# Refining a nanobody against an archaeal Fido domain protein

The starting design is a 120-residue nanobody set against a largely helical surface of an archaeal Fido domain-containing protein.

Starting design: EVQLAESGGGLVEPGGSLRLSCAASGRTSGIIQTGWGRQAPGKQRELVATIDRGGDLYYVDSVKGRFTISRDNAKNTVYLQMNSLKPEDTAVYYCNAILMLHPIIFRLSWGQGTQVTVSS

Target: MPFWHPSIQDILTAHEVVKENSRVRTEGLKGSREKGLERIQEVLEDARSEDDVYGSAAIYLQKLIEKHPFNDGNKRTAVMITDRFLQENNESFSPHKIQNTDELHYAIKWELPSMSIEETAQWIKTGETPNENTT

Co-folded model of the target and the binder:
């Protein structure tokens, strides 16, 4: 059974929410509109090819940041889209991470850049990171 | 936590009208946007209309000119006026809200849904 996946418009709308409700230094898609949309489409194709819901979520989270389709707000947009993707597929970030927004923020900002897609999927599912001291 | 309660769904003939209501309760101070989505049989849930704190509106193309979103801040309630209804508007309609939980964390919350059926 296929998962729910966001459309390009869903991602653009999520970025608009981020822009309107936080400080975004430079608006819009990075480079030409065509290049920005192309980057988003690449993420969508990669995520849709995954058989595992947490694998798809990890791609949204990591690849929207990595591909950098917007001038600013990519990280916040990626978090919002990943959270919606999980919800629409009856999943969520691990309860430990979602209950402590400062810890979630720290992981996204400082830990995620060094994590593989597989490690990110595991982190989304269980809250475990390679370098996090868990109890 | 925010709770969203939809009402106003029902059975209506093509060309008819319905007005959906969504009452928000709980920690409503974090809400930055409210809106409506819908899920037709066999389809994915799609966004239909939104209204943000500043009153800026969004509509999906298929409902532009027929649906109107509005809100009553005194009642913490958002409305969807649906006119000129078509059979393809048949769906479960969900209220939603976006909360800003942290400067980089925006969460979309959904209600339980209300059935709208457009049939002759």
């Amino acid at each position: 059974m296929p998962f729910w996946h966001p459309s390009i418009q869903d991602i653009l709308t999520a970025h608009e929410v981020v822009k309107e409700n936080s400080r975004v230094r430079t608006e819009g898609l990075k480079g030409s509109r065509e290049k920005g949309l192309e980057r988003i489409q690449e993420v969508l194709e990669d995520a849709r090819s995954e058989d595992d819901v947490y694998g798809s979520a990890a791609i949204y989270l990591q690849k929207l940041i990595e591909k950098h389709p917007f001038n600013d707000g990519n990280k916040r947009t990626a978090v919002m889209i990943t959270d919606r993707f999980l919800q629409e597929n009856n999943e969520s970030f691990s309860p430990h991470k979602i209950q402590n927004t400062d810890e979630l923020h720290y992981a996204i900002k400082w830990e995620l850049p060094s994590m593989s897609i597989e490690e990110t999927a595991q982190w989304i599912k269980t809250g475990e990171t390679p370098n996090e001291n868990t109890t | 936590e925010v709770q969203l309660a939809e009402s106003g769904g029902g059975l209506v003939e093509p060309g008819g009208s319905l007005r959906l209501s969504c009452a928000a309760s709980g920690r409503t101070s974090g809400i930055i946007q409210t809106g409506w989505g819908r899920q037709a049989p066999g389809k994915q849930r799609e966004l239909v209309a939104t209204i943000d704190r500043g009153g800026d509106l969004y509509y999906v193309d298929s409902v532009k000119g027929r649906f109107t979103i509005s809100r009553d801040n005194a009642k913490n309630t958002v409305y969807l006026q649906m006119n000129s209804l078509k059979p393809e508007d048949t769906a479960v309609y969900y209220c939603n809200a976006i909360l800003m939980l942290h400067p980089i964390i925006f969460r979309l919350s959904w209600g339980q849904g209300t059935q709208v059926t457009v049939s002759s």

Every structure and binding outcome here is a computed prediction, not a measurement. Numbering is sequential along each chain, and residues belong to the binder unless marked as the target's.

CDR3 supplies most of the interface. Ile98 and Phe106 meet target Met80, His102 and Ile104 lie against target His105, and Arg107 pairs with target Asp83. In the framework, Gln44 rests on target Trp4 and Arg45 forms a salt bridge with target Glu88. This design is the first reference, and each improvement becomes the next.

## Trial 1: Gly54Ser

Gly54, in CDR2, makes no steady target contact. Gly54Ser leaves predicted affinity about as it is and is not kept. Serine also finds no partner, which probably explains the indifference.

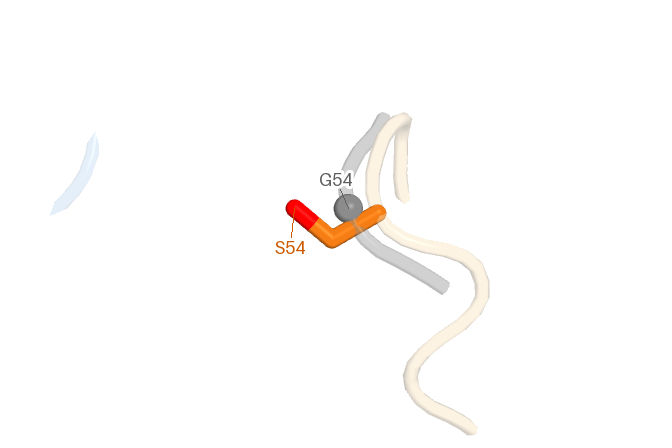
Gly54Ser, with the old residue in gray and the new in orange; target residues, blue in close-ups, are too distant to appear. Each close-up shows one of several predicted models, with close polar atoms joined by dashes; the text follows the consensus of the predictions, so the two can differ.

## Trial 2: Phe106Leu

Phe106, in CDR3, lies against target Val18, Asn21 and Met80. The Phe106Leu variant is predicted to be affinity-lowering and is dropped. It cannot be placed reliably on the target, so no contacts are available to explain the loss.

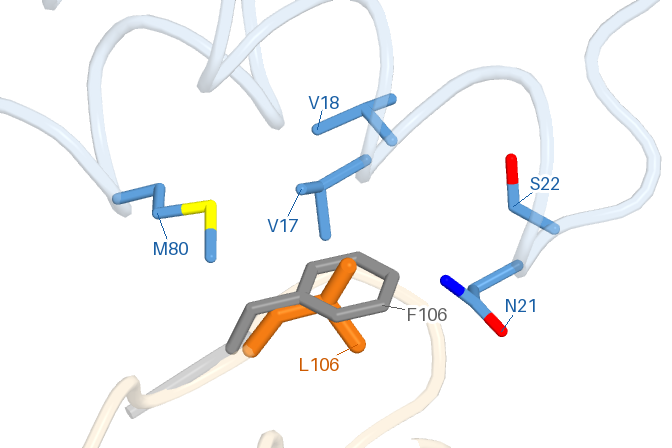
Phe106Leu beside target Val17, Val18, Asn21 and Met80.

## Trial 3: Ile32Val, Thr34Ser and Phe106Leu

In CDR1, Ile32 touches target Asn21, while Thr34 has no steady partner. Phe106 spans target Val18, Asn21 and Met80. Together, the three substitutions are a predicted loss for binding, and the reference stands.

Val32 keeps its contact and Ser34 makes none. Leu106 reaches only target Val17 and Val18. Gln44 also leaves target Trp4, and Arg45 nears the like-charged target Arg84. Reduced packing at 106 may contribute, but the effects cannot be separated.

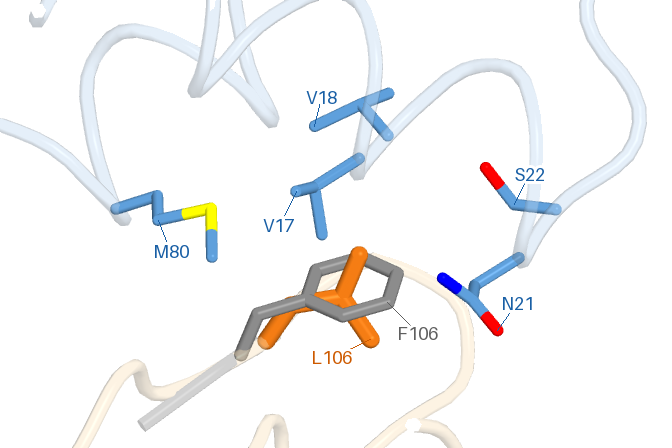
Phe106Leu in the triple variant, with target Val17, Val18, Asn21 and Met80.

## Trial 4: Ile105Phe

Ile105, in CDR3, contacts target Thr101 and Leu104. Ile105Phe is predicted to make the binder more potent and joins the reference. The ring keeps both contacts and adds target Val79 and Asp83, suggesting that it fills space isoleucine leaves open.

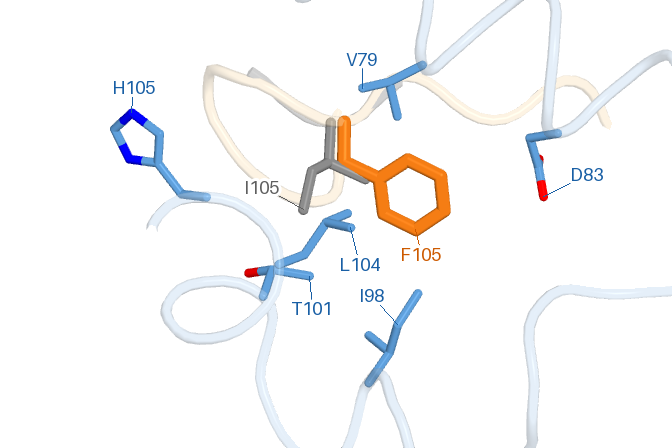
Ile105Phe among target Val79, Asp83, Thr101 and Leu104.

## Trial 5: Phe106Leu

With Phe105 beside it, Phe106 touches target Val17, Val18, Asn21, Arg76 and Met80. Given Phe106Leu, the variant is expected to fall short of the reference and is set aside. Leucine retains only the two valines. Despite some new contacts by its neighbors, it seems too small to replace the ring.

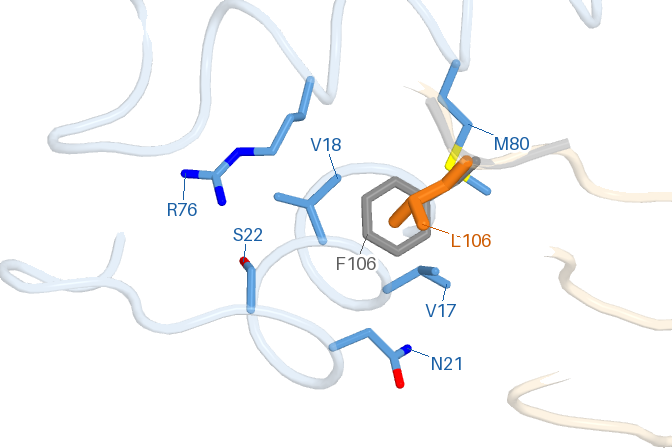
Phe106Leu with target Val17, Val18, Asn21, Arg76 and Met80.

## Trial 6: Leu108Asp

Leu108, in CDR3, leans on target Arg84 and makes a backbone hydrogen bond to target Gln87. Leu108Asp weakens predicted affinity and is not adopted. Aspartate forms a salt bridge with target Arg84, but this apparently does not repay the loss of both the packing and the hydrogen bond.

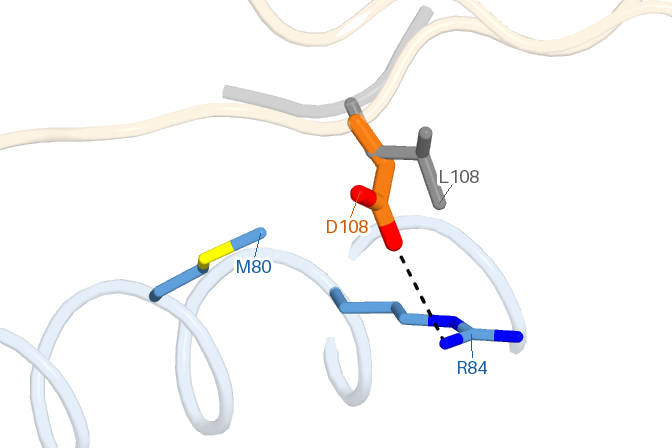
Leu108Asp near target Met80 and Arg84.

## Trial 7: Ile32Val, Phe105Asp and Leu108Val

Ile32 touches target Asn21; Phe105 covers target Val79, Asp83, Thr101 and Leu104; and Leu108 engages target Arg84 and Gln87. The triple variant is computed to be strongly affinity-lowering and is discarded.

No dependable binding arrangement emerges. Placing Asp105 in a partly hydrophobic site beside the negative target Asp83 is a plausible cause, though this trial does not isolate it.

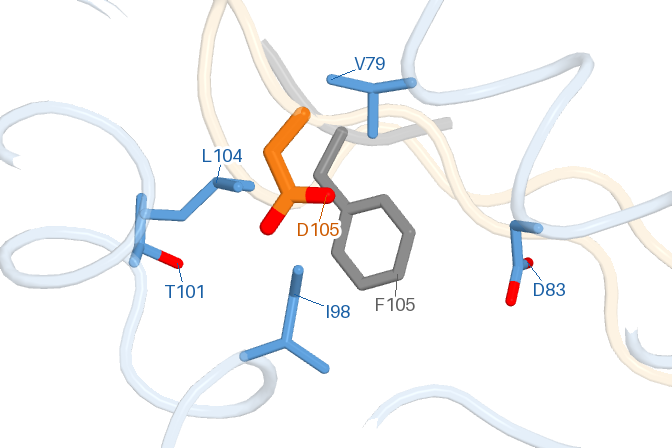
Phe105Asp with target Val79, Asp83, Thr101 and Leu104.

## Trial 8: Ile32Val

Ile32, against target Asn21, now changes alone. Ile32Val is a predicted gain for binding and is carried forward. Valine keeps the same partner, while Tyr58 picks up target Gln9 and Leu108 stops packing against target Arg84. These contacts do not clearly explain the gain.

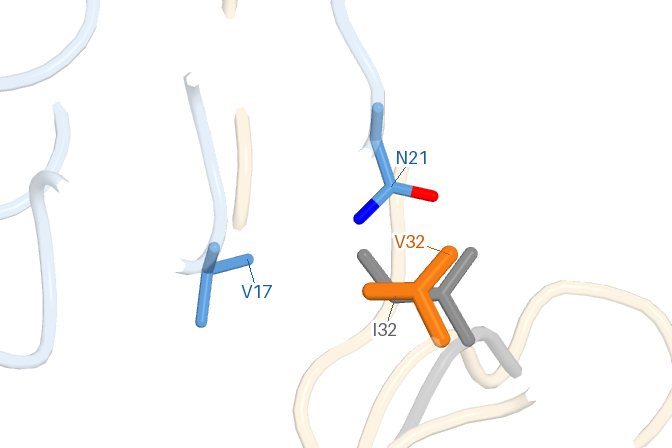
Ile32Val beside target Val17 and Asn21.

## Trial 9: Arg107Tyr

Arg107, in CDR3, forms a salt bridge with target Asp83. Arg107Tyr is predicted to render the binder far less potent, so arginine stays. Tyrosine only grazes target Asp83, Gln87 and Ile98, and several contacts shift elsewhere. The likely cost is the charge pair, which a neutral ring cannot supply.

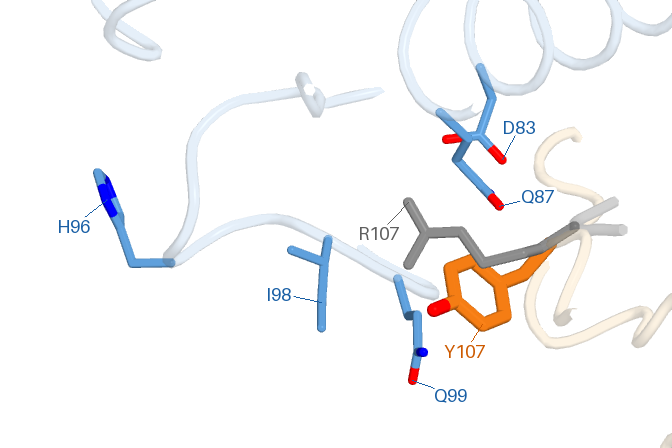
Arg107Tyr near target Asp83, Gln87 and Ile98.

## Trial 10: Phe105Thr

In this reference, Phe105 rests on target Val79, Asp83 and Leu104. With Phe105Thr, the variant is expected to bind less well and is dropped. Threonine touches only target Ile98, consistent with this site favoring a large hydrophobic side chain.

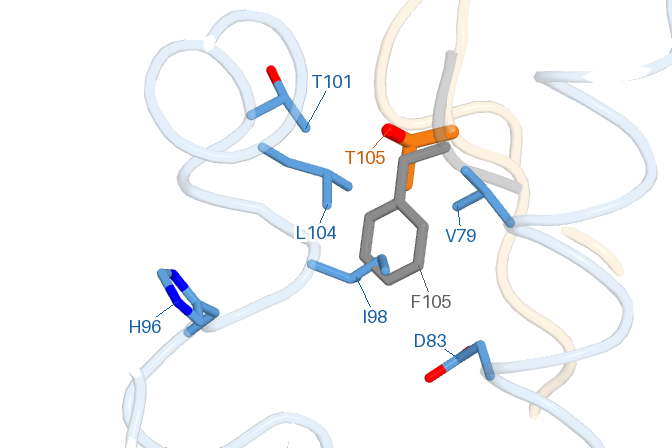
Phe105Thr among target Val79, Asp83, Ile98 and Leu104.

## Trial 11: Pro103Asp

Pro103, in CDR3, just brushes target Arg76. Pro103Asp leaves predicted affinity essentially unchanged and is not kept. Aspartate hydrogen-bonds to target His105, but His102 loses its packing there and its hydrogen bond to target Asp102. Gains and losses may roughly cancel.

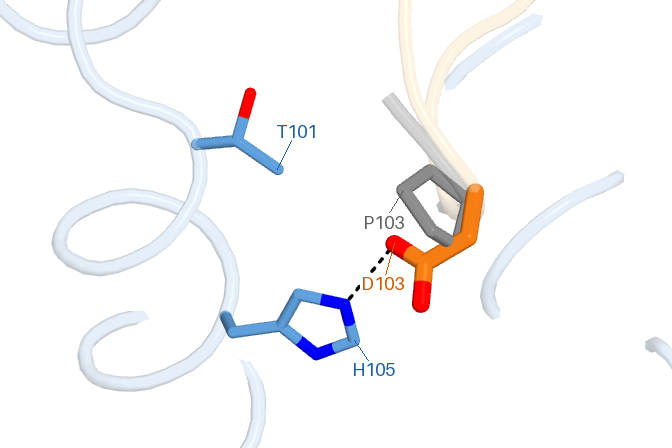
Pro103Asp beside target Thr101 and His105.

## Trial 12: Phe106Ser

Phe106 covers target Val17, Val18, Asn21 and Met80. The Phe106Ser variant is modeled as affinity-lowering, and the reference stands. Serine makes only glancing contact with target Met80. Gln33 and Met100 take up target Val17 and Asn21, respectively, but apparently cannot make up for the ring.

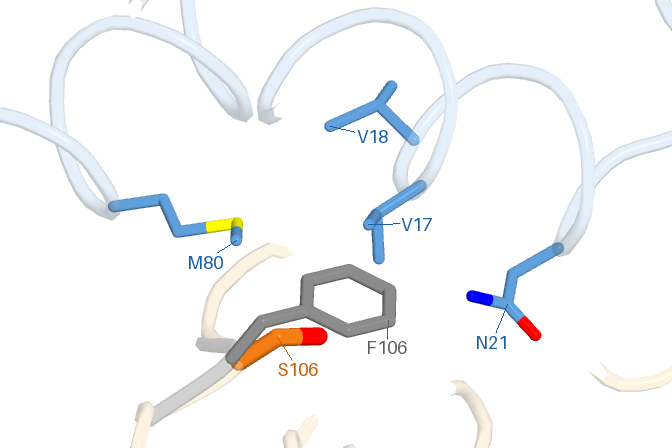
Phe106Ser with target Val17, Val18, Asn21 and Met80.

## Trial 13: Ile104Arg

Ile104, in CDR3, sits against target Arg76 and His105. Ile104Arg is a non-event for predicted binding and is not retained. Arginine keeps both contacts and hydrogen-bonds to target His105, while His102 loses its packing on that residue. Arginine's long hydrocarbon stem probably stands in for isoleucine.

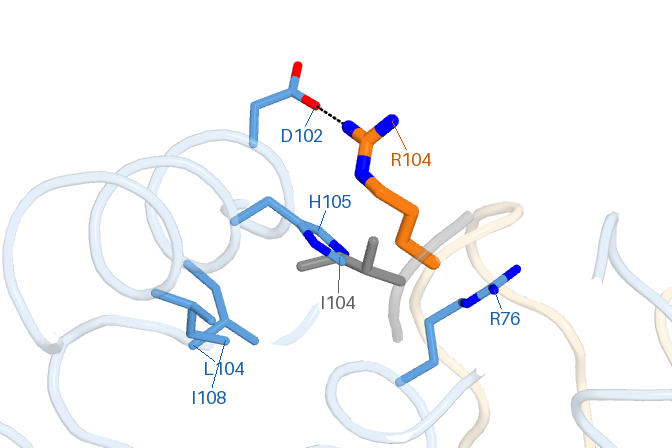
Ile104Arg near target Arg76 and His105.

## Trial 14: Gln33Lys

Gln33, in CDR1, lightly touches target Val17. Gln33Lys is predicted to make the binder less potent and is dropped. Lysine packs against that valine and forms a salt bridge with target Glu20. However, Gln44 loses its hydrogen bond to the backbone of target His5, and Leu47 leaves target Thr13. Those framework losses may outweigh the local gains.

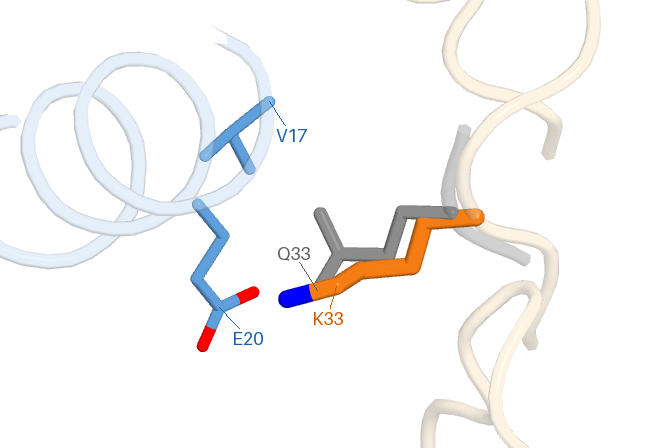
Gln33Lys beside target Val17 and Glu20.

## Trial 15: Gln33Ala

Gln33 again starts in marginal contact with target Val17. Given Gln33Ala, the variant is expected to surpass the reference in binding, and it takes over that role. Alanine settles against the valine, while Leu47, Ile104 and Phe106 gain target Arg84, Lys75 and Arg76, respectively. Some other contacts lapse, but a small side chain may allow a closer fit than glutamine or lysine does.

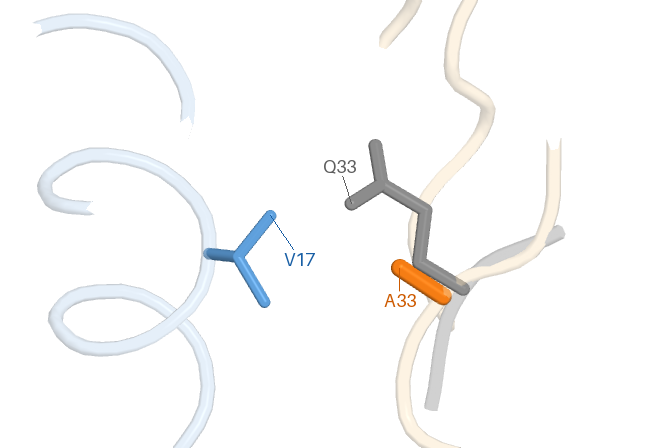
Gln33Ala beside target Val17.

## Trial 16: Leu108Asp

Leu108 now makes only its backbone hydrogen bond to target Gln87. Leu108Asp leaves predicted affinity about level, so the reference is unchanged. Aspartate keeps that bond and both packs and pairs with target Arg84. It probably fares better than in trial 6 because the bond survives and leucine has no packing to lose, though losses elsewhere may offset the salt bridge.

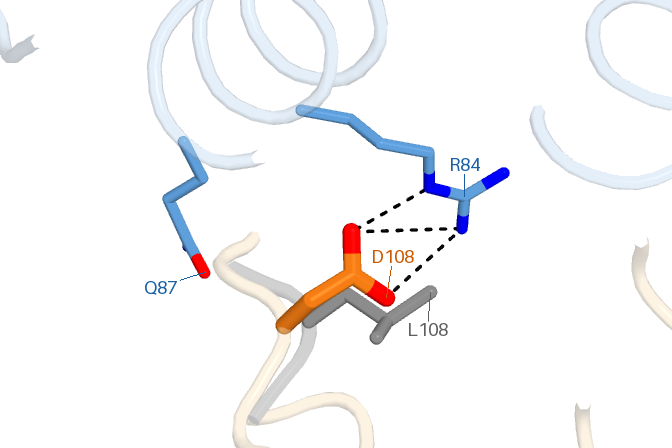
Leu108Asp with target Arg84 and Gln87.

## Trial 17: Asp52Leu, Gly54Ser and Leu108Asp

Asp52 and Gly54, in CDR2, have no steady target partners, and Leu108 has its backbone bond to target Gln87. The combination is a predicted gain for binding, and all three substitutions are kept.

Leu52 lies against target Glu16, Val17 and Glu20. Ser54 and the Arg53 backbone hydrogen-bond to target Glu20, and Tyr58 to target Glu16. Asp108 repeats its contacts from trial 16, while Ala33 and Leu47 lose packing. The gain plausibly comes from engaging CDR2. Since neither Gly54Ser nor Leu108Asp helps alone, Leu52 may be important, but it is never tested separately.

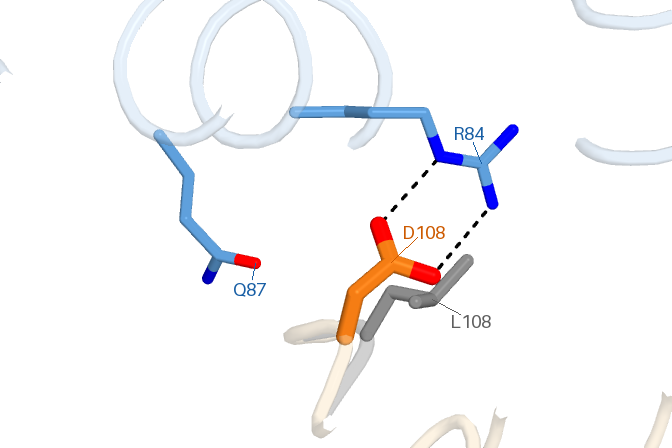
Leu108Asp in the triple variant, with target Arg84 and Gln87.

## The best design

The trial 17 variant is the best overall, with a confidently modeled interface and far better predicted binding than the start. It carries Ile32Val, Gln33Ala, Asp52Leu, Gly54Ser, Ile105Phe and Leu108Asp.

Final sequence: EVQLAESGGGLVEPGGSLRLSCAASGRTSGIVATGWGRQAPGKQRELVATILRSGDLYYVDSVKGRFTISRDNAKNTVYLQMNSLKPEDTAVYYCNAILMLHPIFFRDSWGQGTQVTVSS

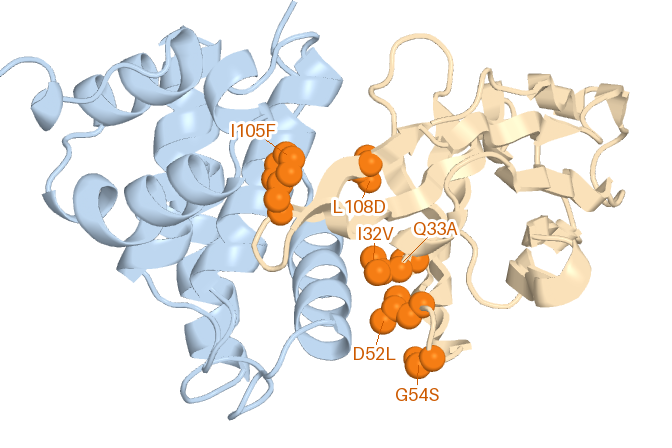
The final complex, with the target in pale blue, the binder in pale orange and the substituted side chains as orange spheres.

## What this target wants

The predictions favor a CDR3 with two aromatic rings followed by a positive charge: Phe105 against target Val79 and Leu104, Phe106 across target Val17, Val18, Asn21 and Met80, and Arg107 paired with target Asp83.

Around that core, they favor compact side chains in CDR1, Val32 and Ala33. They also favor, as a set, hydrophobic Leu52 and hydrogen-bonding Ser54 near target Glu20, with acidic Asp108 facing target Arg84. Aspartate at 103 and arginine at 104 are tolerated without predicted benefit.

The changes to avoid are smaller or polar residues at 105 and 106, loss of the salt bridge at 107, lysine at 33 and, probably, anything that breaks the backbone bond from 108 to target Gln87. A new salt bridge alone does not ensure a predicted gain, so the surrounding contacts deserve equal attention.